# A nanobody at the helix and loop of a DUF3572 protein

The surface this binder covers is the end of a helix and the loop that follows it, on a DUF3572 family protein from Rhizobiaceae. It offers a mix of hydrophobic side chains, a few polar ones and exposed backbone. The binder is a 126-residue nanobody, numbered sequentially along its chain rather than by an antibody scheme.

Target sequence: MNDNDRIGAEISRVMNDARNDNAPVQVNDLVAALALRFQLDALIIEQMIIDEATIGGIALEFGNRHN

Starting binder: QVQLVESGGGLVQAGDSLRLSCAASGRTDSISAMAWFRQAPGKEREFVAAIMLISGGTYYADSVRGRFTISKDNAKNTVNLRMNSLKSEDTAIYYCAAIDPRSTGGLYEPSGVSYWGQGTQVTVSS

The predicted pose of the binder on its target:
């Protein structure tokens, strides 16, 4: 079982849903969900999300950051 | 605010190579990708190549794949386009582009670009 294929497919599905809803993807929420589910480094998953969104023209929301 | 400055354009003959450079300055931590687009006379601006600044992934238009190479120099915030085996149909103004992931645009469309450079002319004579 190739987890990279499964996580890539899930990111693509989320991007398609965001495109259809004309809504940005909430990056911190998606990273947290995928890191737990696939047991991958959160930074690697964030990179995958940013790449997919940049390619597909999906706006990203990084949420509030504590200063 | 991101500023992009292109260099390296010029007049060359078919079959020659040329290297374009784009230096980025300002809030460069706000962009996820840099790209090259080009516009030939009477045509729409079209995607040429892109590089993802964090992952290093590269993407090419079919018309340039295998001939052009995009690369980045993180120490200098510079992206380069090496153009080999140039053809007359490569004649165009080449634009450096930067993409902010918070926008709704994409990598392949001019509407997805957040910041443009001024452009540099590449002319390939037969």
């Amino acid at each position: 079982m190739n987890d990279n294929d499964r996580i890539g497919a899930e990111i693509s599905r989320v991007m398609n849903d965001a495109r259809n809803d004309n809504a940005p993807v909430q990056v911190n929420d998606l990273v947290a969900a995928l890191a737990l589910r696939f047991q991958l480094d959160a930074l690697i998953i964030e990179q995958m999300i940013i790449d997919e969104a940049t390619i597909g023209g999906i706006a990203l929301e990084f949420g509030n950051r504590h200063n | 605010q991101v500023q992009l400055v292109e260099s390296g354009g010029g007049l060359v003959q078919a079959g020659d190579s040329l290297r374009l450079s784009c230096a980025a300055s300002g809030r460069t931590d706000s962009i996820s990708a840099m790209a090259w687009f080009r516009q030939a006379p009477g045509k729409e601006r079209e995607f040429v190549a892109a590089i993802m600044l964090i992952s290093g992934g590269t993407y090419y238009a079919d018309s340039v794949r295998g001939r052009f190479t995009i690369s980045k120099d993180n120490a200098k915030n510079t992206v380069n386009l090496r153009m080999n085996s140039l053809k007359s149909e490569d004649t165009a103004i080449y634009y450096c582009a930067a993409i902010d992931p918070r926008s709704t645009g994409g990598l392949y469309e001019p509407s997805g670009v957040s910041y443009w450079g001024q452009g540099t002319q590449v002319t390939v004579s037969s």

All structures and binding outcomes here are computational predictions, and none has been measured.

The target's helix presents Gln47, Ile50, Asp51, Thr54, Ile55 and Gly56, and its loop continues from Gly57 to Phe62. The binder meets them with its three variable loops. In CDR1, Ser32 hydrogen-bonds to the target's Thr54. CDR2 lies against the helix, with Met52 resting on Asp51, Thr54 and Ile55. CDR3 spans both helix and loop. Every edit is to the binder, and each variant is compared with the baseline, the best design up to that point.

## Around the target's Thr54

Ala33Gly is predicted to diminish binding. Ala33 only grazes the target's Thr54, and the glycine variant has no reliable docked position, so its new contacts cannot be read. Glycine removes a methyl group and frees the backbone, which may loosen CDR1 next to the Ser32 hydrogen bond.

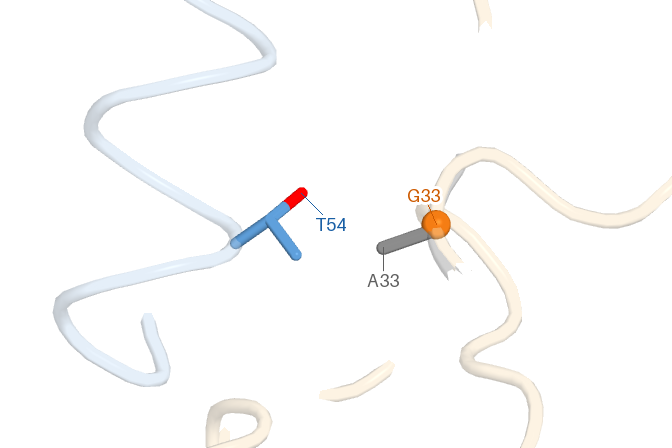
Ala33Gly near the target's Thr54, overlaid on the baseline pose, with the old side chain in gray, the new one in orange and target residues in blue. Here and below, any dashes link polar atoms that lie close in one sampled model; the text goes by what most predictions agree on, which may be fewer bonds.

With Pro101Phe + Arg102Ile + Gly106Asn, the modelled interface deteriorates. In the baseline, Pro101 makes a backbone hydrogen bond with the target's Leu60, Arg102 rests against Phe62, and Gly106 skims Thr54 through Gly57. The variant cannot be placed with confidence. Added bulk could disturb the path of CDR3, but the three effects cannot be separated.

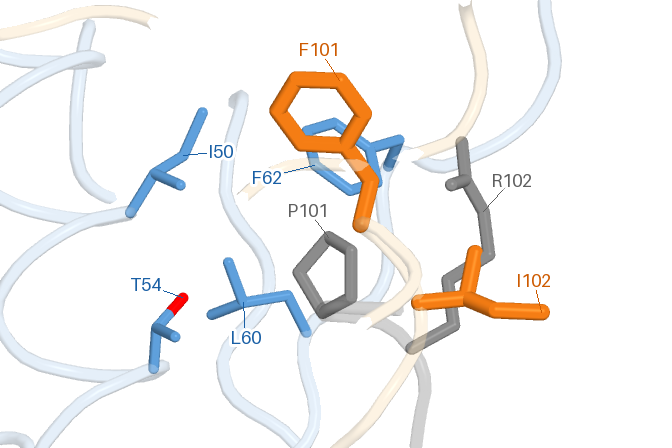
Pro101Phe and Arg102Ile, overlaid on the baseline pose, with the target's Ile50, Thr54, Leu60 and Phe62.

Leu107Trp is inferior by the score. Leu107 does two jobs: its backbone hydrogen-bonds with the target's Thr54, and its side chain packs against Thr54 and Ile55. With tryptophan, no dependable binding arrangement emerges. The broad, rigid ring may not fit while the backbone stays close enough to bond.

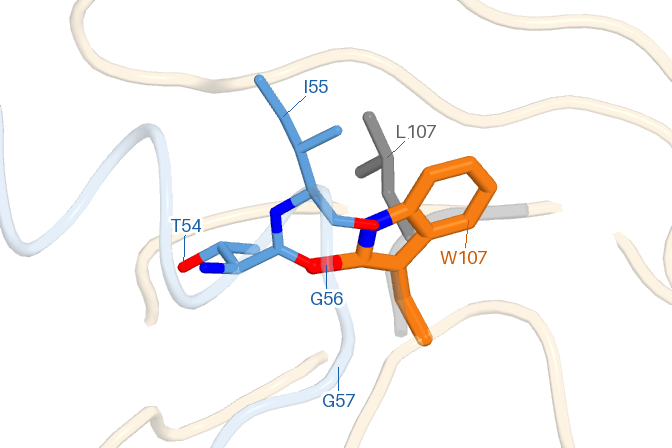
Leu107Trp beside the target's Thr54, Ile55, Gly56 and Gly57.

## The helix face and its tip

For Met52Lys + Pro101Ile + Leu107Ile, predicted binding is reduced. These edits alter Met52's packing on the helix and the two residues whose backbones bond to the target's Leu60 and Thr54. Lysine might seem a good partner for the target's Asp51, but it would also put a charge against the hydrophobic Ile55. The docking is too uncertain to test that idea or single out an edit.

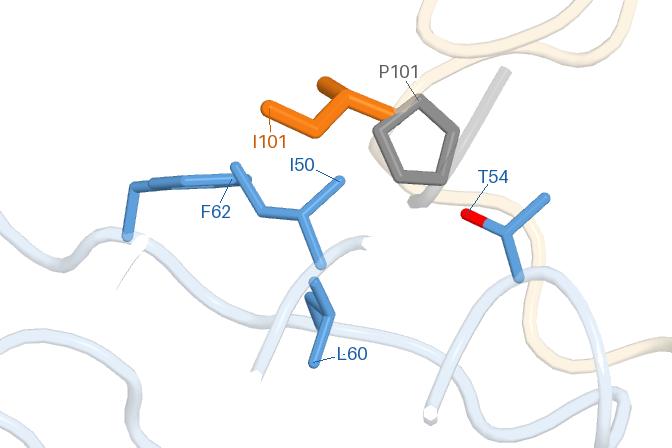
Pro101Ile, overlaid on the baseline pose, with the target's Ile50, Thr54, Leu60 and Phe62.

Ser55Gly + Gly105Val also lowers predicted binding. The binder's Ser55 hydrogen-bonds to the target's Asp51, which a glycine has no side chain to do. Gly105 lightly touches the target's Gly57, and valine would restrict the backbone there. Either change could matter, and the model settles on no clear pose.

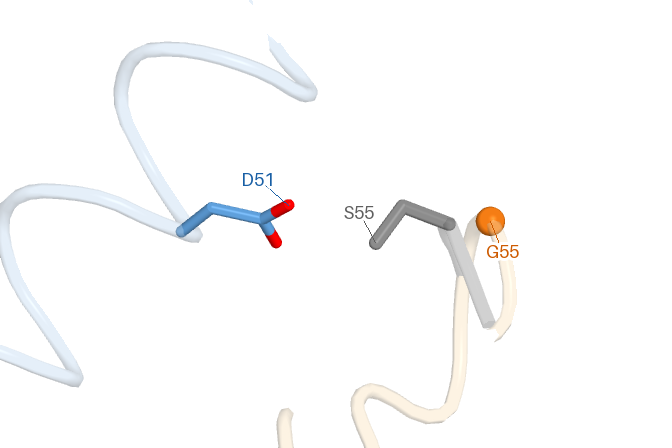
Ser55Gly, overlaid on the baseline pose, near the target's Asp51.

The modelled interface deteriorates with Gly106His. Gly106 lies just off the helix tip, brushing the target's Thr54, Ile55, Gly56 and Gly57. The histidine variant has no trustworthy placement, suggesting that this space is too tight for a ring.

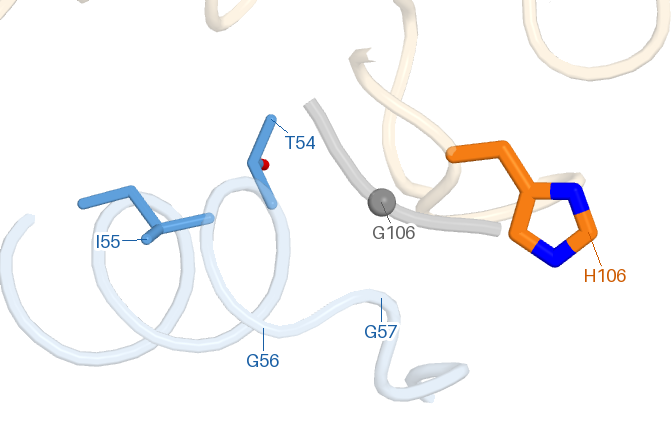
Gly106His beside the target's Thr54, Ile55, Gly56 and Gly57.

Ser32Lys + Gly106Ser is predicted to diminish binding. Lysine replaces the short hydroxyl side chain that bonds to the target's Thr54 with a long, charged one, while serine adds a hydroxyl at the helix tip. The docking is again unresolved, and neither edit can be blamed alone. The starting design remains the baseline.

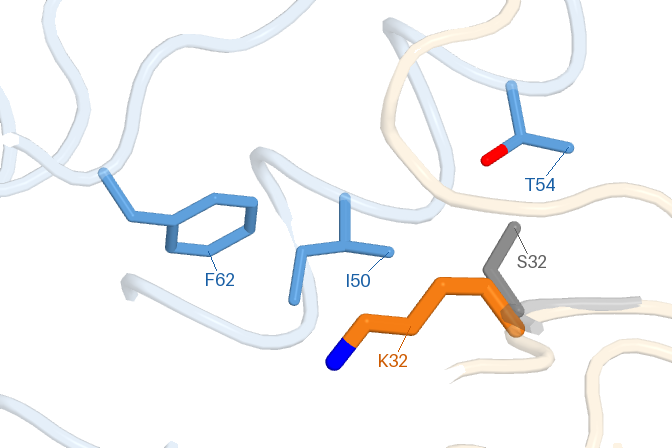
Ser32Lys, overlaid on the baseline pose, with the target's Ile50, Thr54 and Phe62.

## Beside the target's Asp51 and Ile55

With Gly57Asn + Ser103Thr, predicted binding is improved. The binder's Gly57, in CDR2, has no consistent contact, whereas Asn57 hydrogen-bonds to the target's Asp51. An amide is a natural donor for a carboxylate. Thr103, like the serine before it, only brushes the target's Ile58 and Ala59, and the binder's Leu107 gains a backbone hydrogen bond with Ile55. The new bonds plausibly explain the gain, though neither edit is tested alone. Both are carried forward.

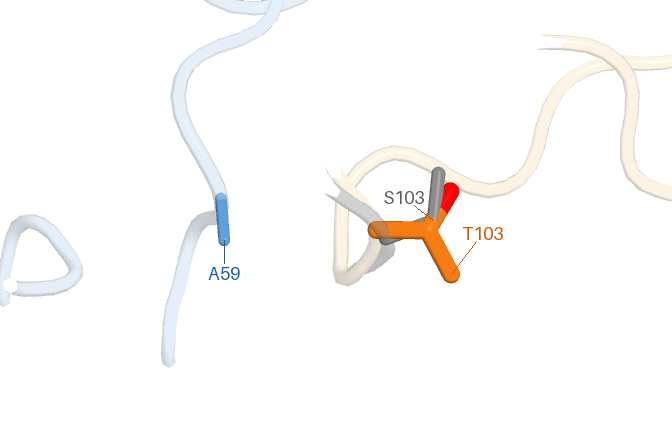
Ser103Thr next to the target's Ala59.

Leu107Met is superior by the score and joins the baseline. Methionine keeps the packing on the target's Thr54 and Ile55 and the backbone bond to Thr54, but loses the backbone bond to Ile55. The contacts therefore do not explain the gain. Perhaps an unbranched, flexible side chain settles against the helix more easily than leucine or tryptophan.

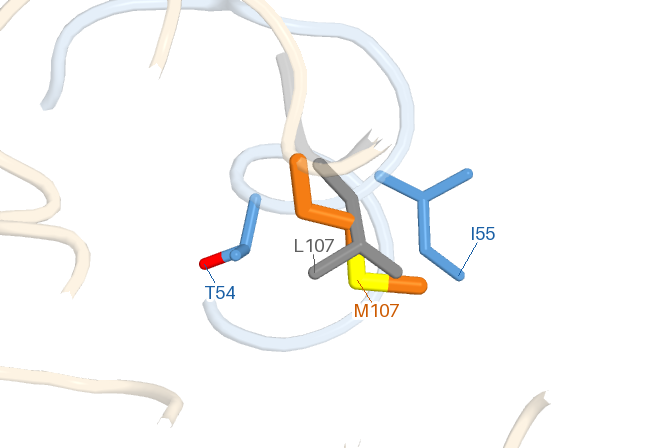
Leu107Met against the target's Thr54 and Ile55.

Gly106Ser, now on its own, is predicted to boost binding and is kept. Where glycine only skimmed the helix tip, serine hydrogen-bonds to the backbone of the target's Ile55. Carbonyls at the end of a helix often lack partners, and a small hydroxyl can supply one where histidine seems not to fit. The earlier loss with serine may reflect the accompanying Lys32, but that variant also lacked Asn57, Thr103 and Met107.

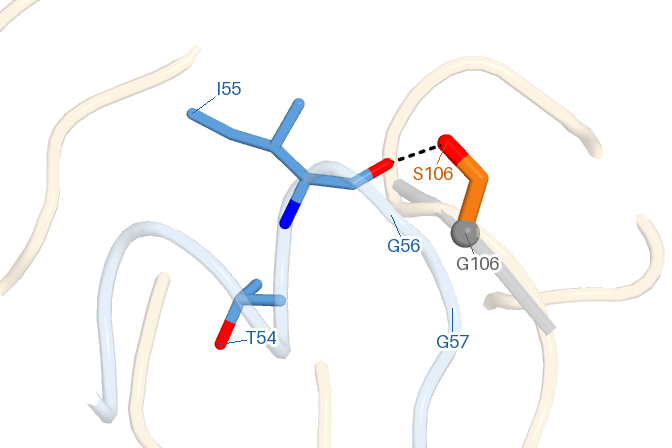
Gly106Ser beside the target's Thr54, Ile55, Gly56 and Gly57.

## CDR3 between the target's loop and helix

Pro101Ser reduces predicted binding. In the current baseline, Pro101 both bonds to the backbone of the target's Leu60 and packs on Phe62. Serine keeps the bond but packs on Leu60 instead. The binder's Arg102 also loses Phe62, and Met107 loses its backbone bond to Thr54. In this setting, proline's ring may help hold the rest of CDR3 in place.

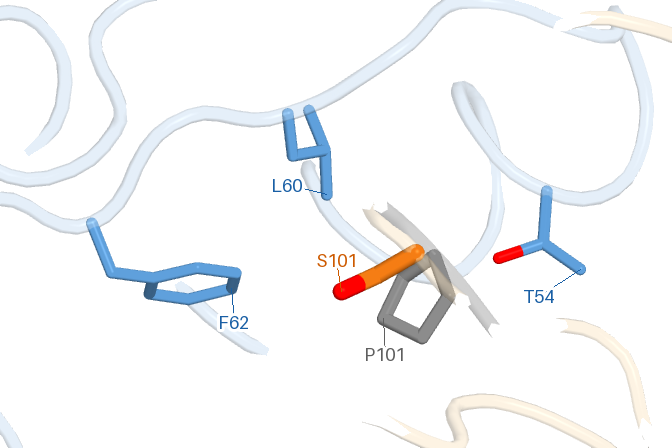
Pro101Ser with the target's Thr54, Leu60 and Phe62.

With Met107Leu, a return to the original residue, the modelled interface deteriorates sharply. Leucine still packs on the target's Thr54 and Ile55, but the backbone bond to Thr54 disappears. Leucine made that bond in earlier designs, so the problem probably depends on its neighbours. With Ser106 now bonded to the helix, a branched side chain may be harder to accommodate.

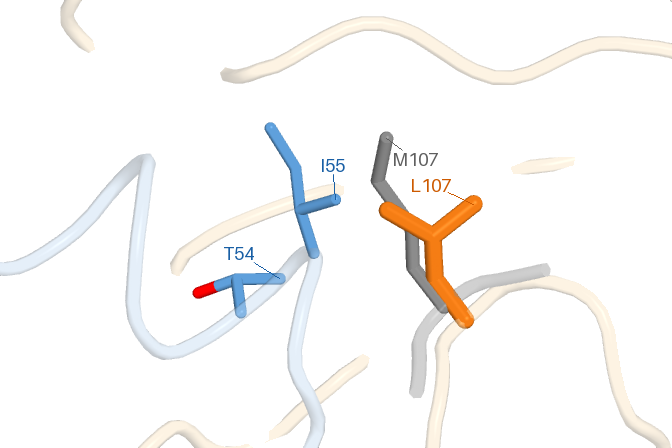
Met107Leu against the target's Thr54 and Ile55.

Thr104Leu + Gly105Tyr is far inferior by the score. In the baseline, Thr104 lightly touches the target's Gly57 and Ala59, and Gly105 makes a backbone hydrogen bond with that same Gly57. No convincing complex is predicted for the variant. Two adjacent, larger side chains may crowd this close approach, although their separate effects are unknown.

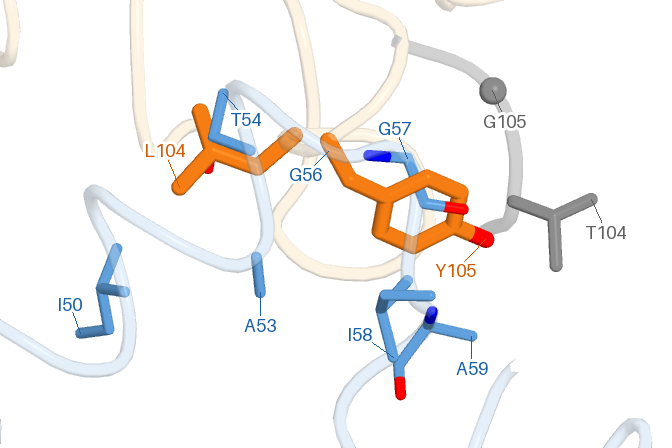
Thr104Leu and Gly105Tyr, overlaid on the baseline pose, with the target's Ile50 and Ala53 through Ala59.

For Met52Lys + Arg102Lys + Ser106Met, predicted binding is greatly reduced. The edits put a charge where Met52 packs on the helix, change the residue resting on the target's Phe62, and remove the hydroxyl that bonds to Ile55. The variant has no reliable pose. Met52Lys has now appeared in two losing combinations, which is suggestive but does not isolate it.

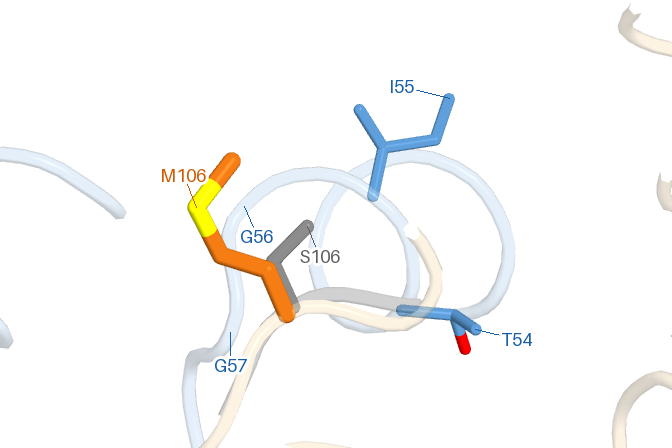
Ser106Met, overlaid on the baseline pose, with the target's Thr54, Ile55, Gly56 and Gly57.

Tyr108Trp is predicted to diminish binding severely. Tyr108 packs on the target's Ile55, whereas tryptophan hydrogen-bonds to that residue's backbone. Meanwhile Ser106 loses its own bond to Ile55, and Met107 loses both its packing on Ile55 and its backbone bond to Thr54. The larger ring appears to displace its neighbours, so the new hydrogen bond costs more than it brings.

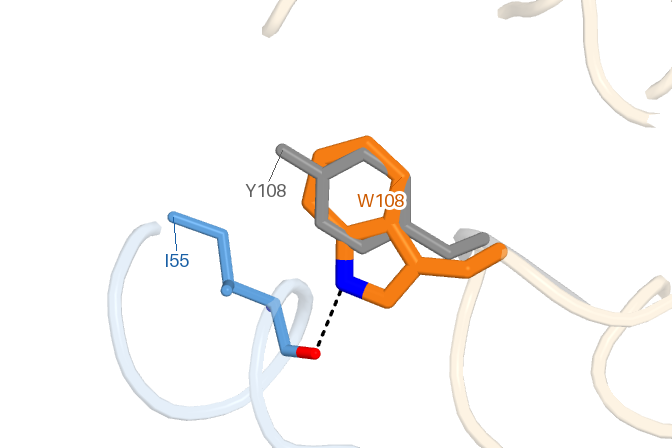
Tyr108Trp next to the target's Ile55.

With Ser32Thr + Pro101Ser + Gly105His, the modelled interface improves, and all three edits are kept. Thr32 preserves the hydrogen bond to the target's Thr54 and adds packing on Ile50, as its extra methyl group would allow. Ser101 keeps the backbone bond with Leu60 and again trades packing on Phe62 for Leu60. His105 gives up glycine's backbone bond and only grazes the target's Thr54 and Gly57.

Elsewhere, the binder's Ser55 gains packing on Gln47 and Thr103 gains a backbone bond with Ala59, while Ile99 loses its packing on Thr54 and Arg102 its packing on Phe62. Since Pro101Ser alone was unfavourable, its companions either outweigh it or change how it fits. The gain belongs to the combination.

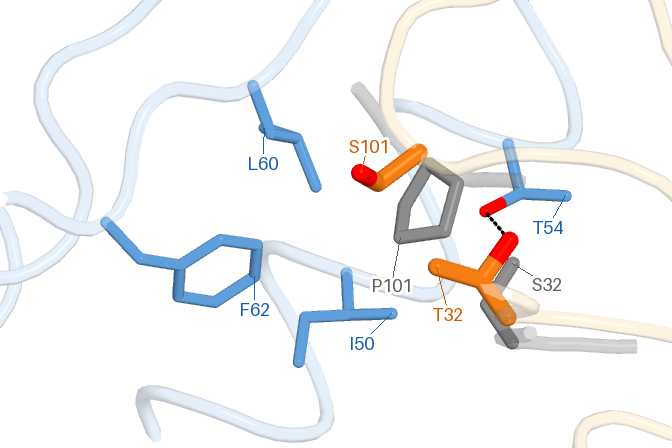
Pro101Ser and Ser32Thr with the target's Ile50, Thr54, Leu60 and Phe62.

## What this target wants from a binder

The best design carries Ser32Thr + Gly57Asn + Pro101Ser + Ser103Thr + Gly105His + Gly106Ser + Leu107Met. Its interface is modelled with confidence, and its predicted binding is far better than that of the starting design.

Final binder: QVQLVESGGGLVQAGDSLRLSCAASGRTDSITAMAWFRQAPGKEREFVAAIMLISGNTYYADSVRGRFTISKDNAKNTVNLRMNSLKSEDTAIYYCAAIDSRTTHSMYEPSGVSYWGQGTQVTVSS

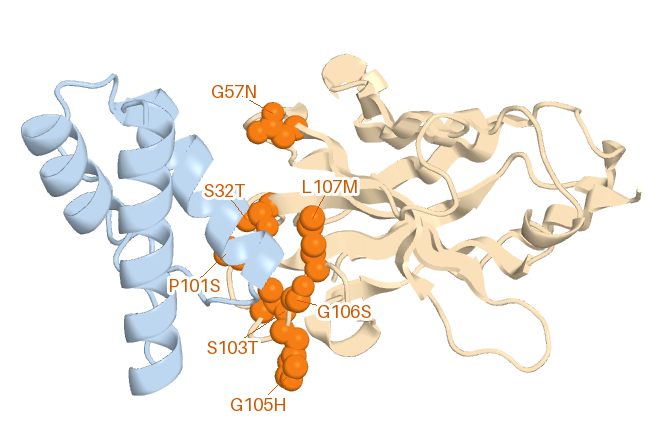
The whole final complex, with the target in pale blue, the binder in pale orange and side chains that differ from the start as orange spheres.

The predictions favor hydrophobic cover over the target's Thr54 and Ile55, supplied by the binder's Met52, Tyr59 and Met107, with the binder's Ile54 resting on Gln47. Around that cover they favor small polar side chains: Thr32 for the target's Thr54 and Ile50, Ser55 and Asn57 for Asp51, and Ser106 for the backbone of Ile55. Single edits support the flexible methionine at 107 and the small hydroxyl at 106, while the evidence for Thr32 and Asn57 comes from combinations.

The target's exposed backbone also wants partners. In the best model, the binder's 101, 103 and 107 make backbone bonds with Leu60, Ala59 and the Thr54–Ile55 pair, respectively. Packing on Phe62 appears dispensable, and the preferred residues at 101 and 105 seem to depend on their neighbours.

The predictions argue against glycine at the binder's position 33, histidine at 106, tryptophan at 107 or 108, and leucine at 107 once Ser106 is present. Lysine at 32 or 52 is suspect, though seen only alongside other edits. Above all, they favor side chains that let CDR3 keep its backbone close to the helix tip.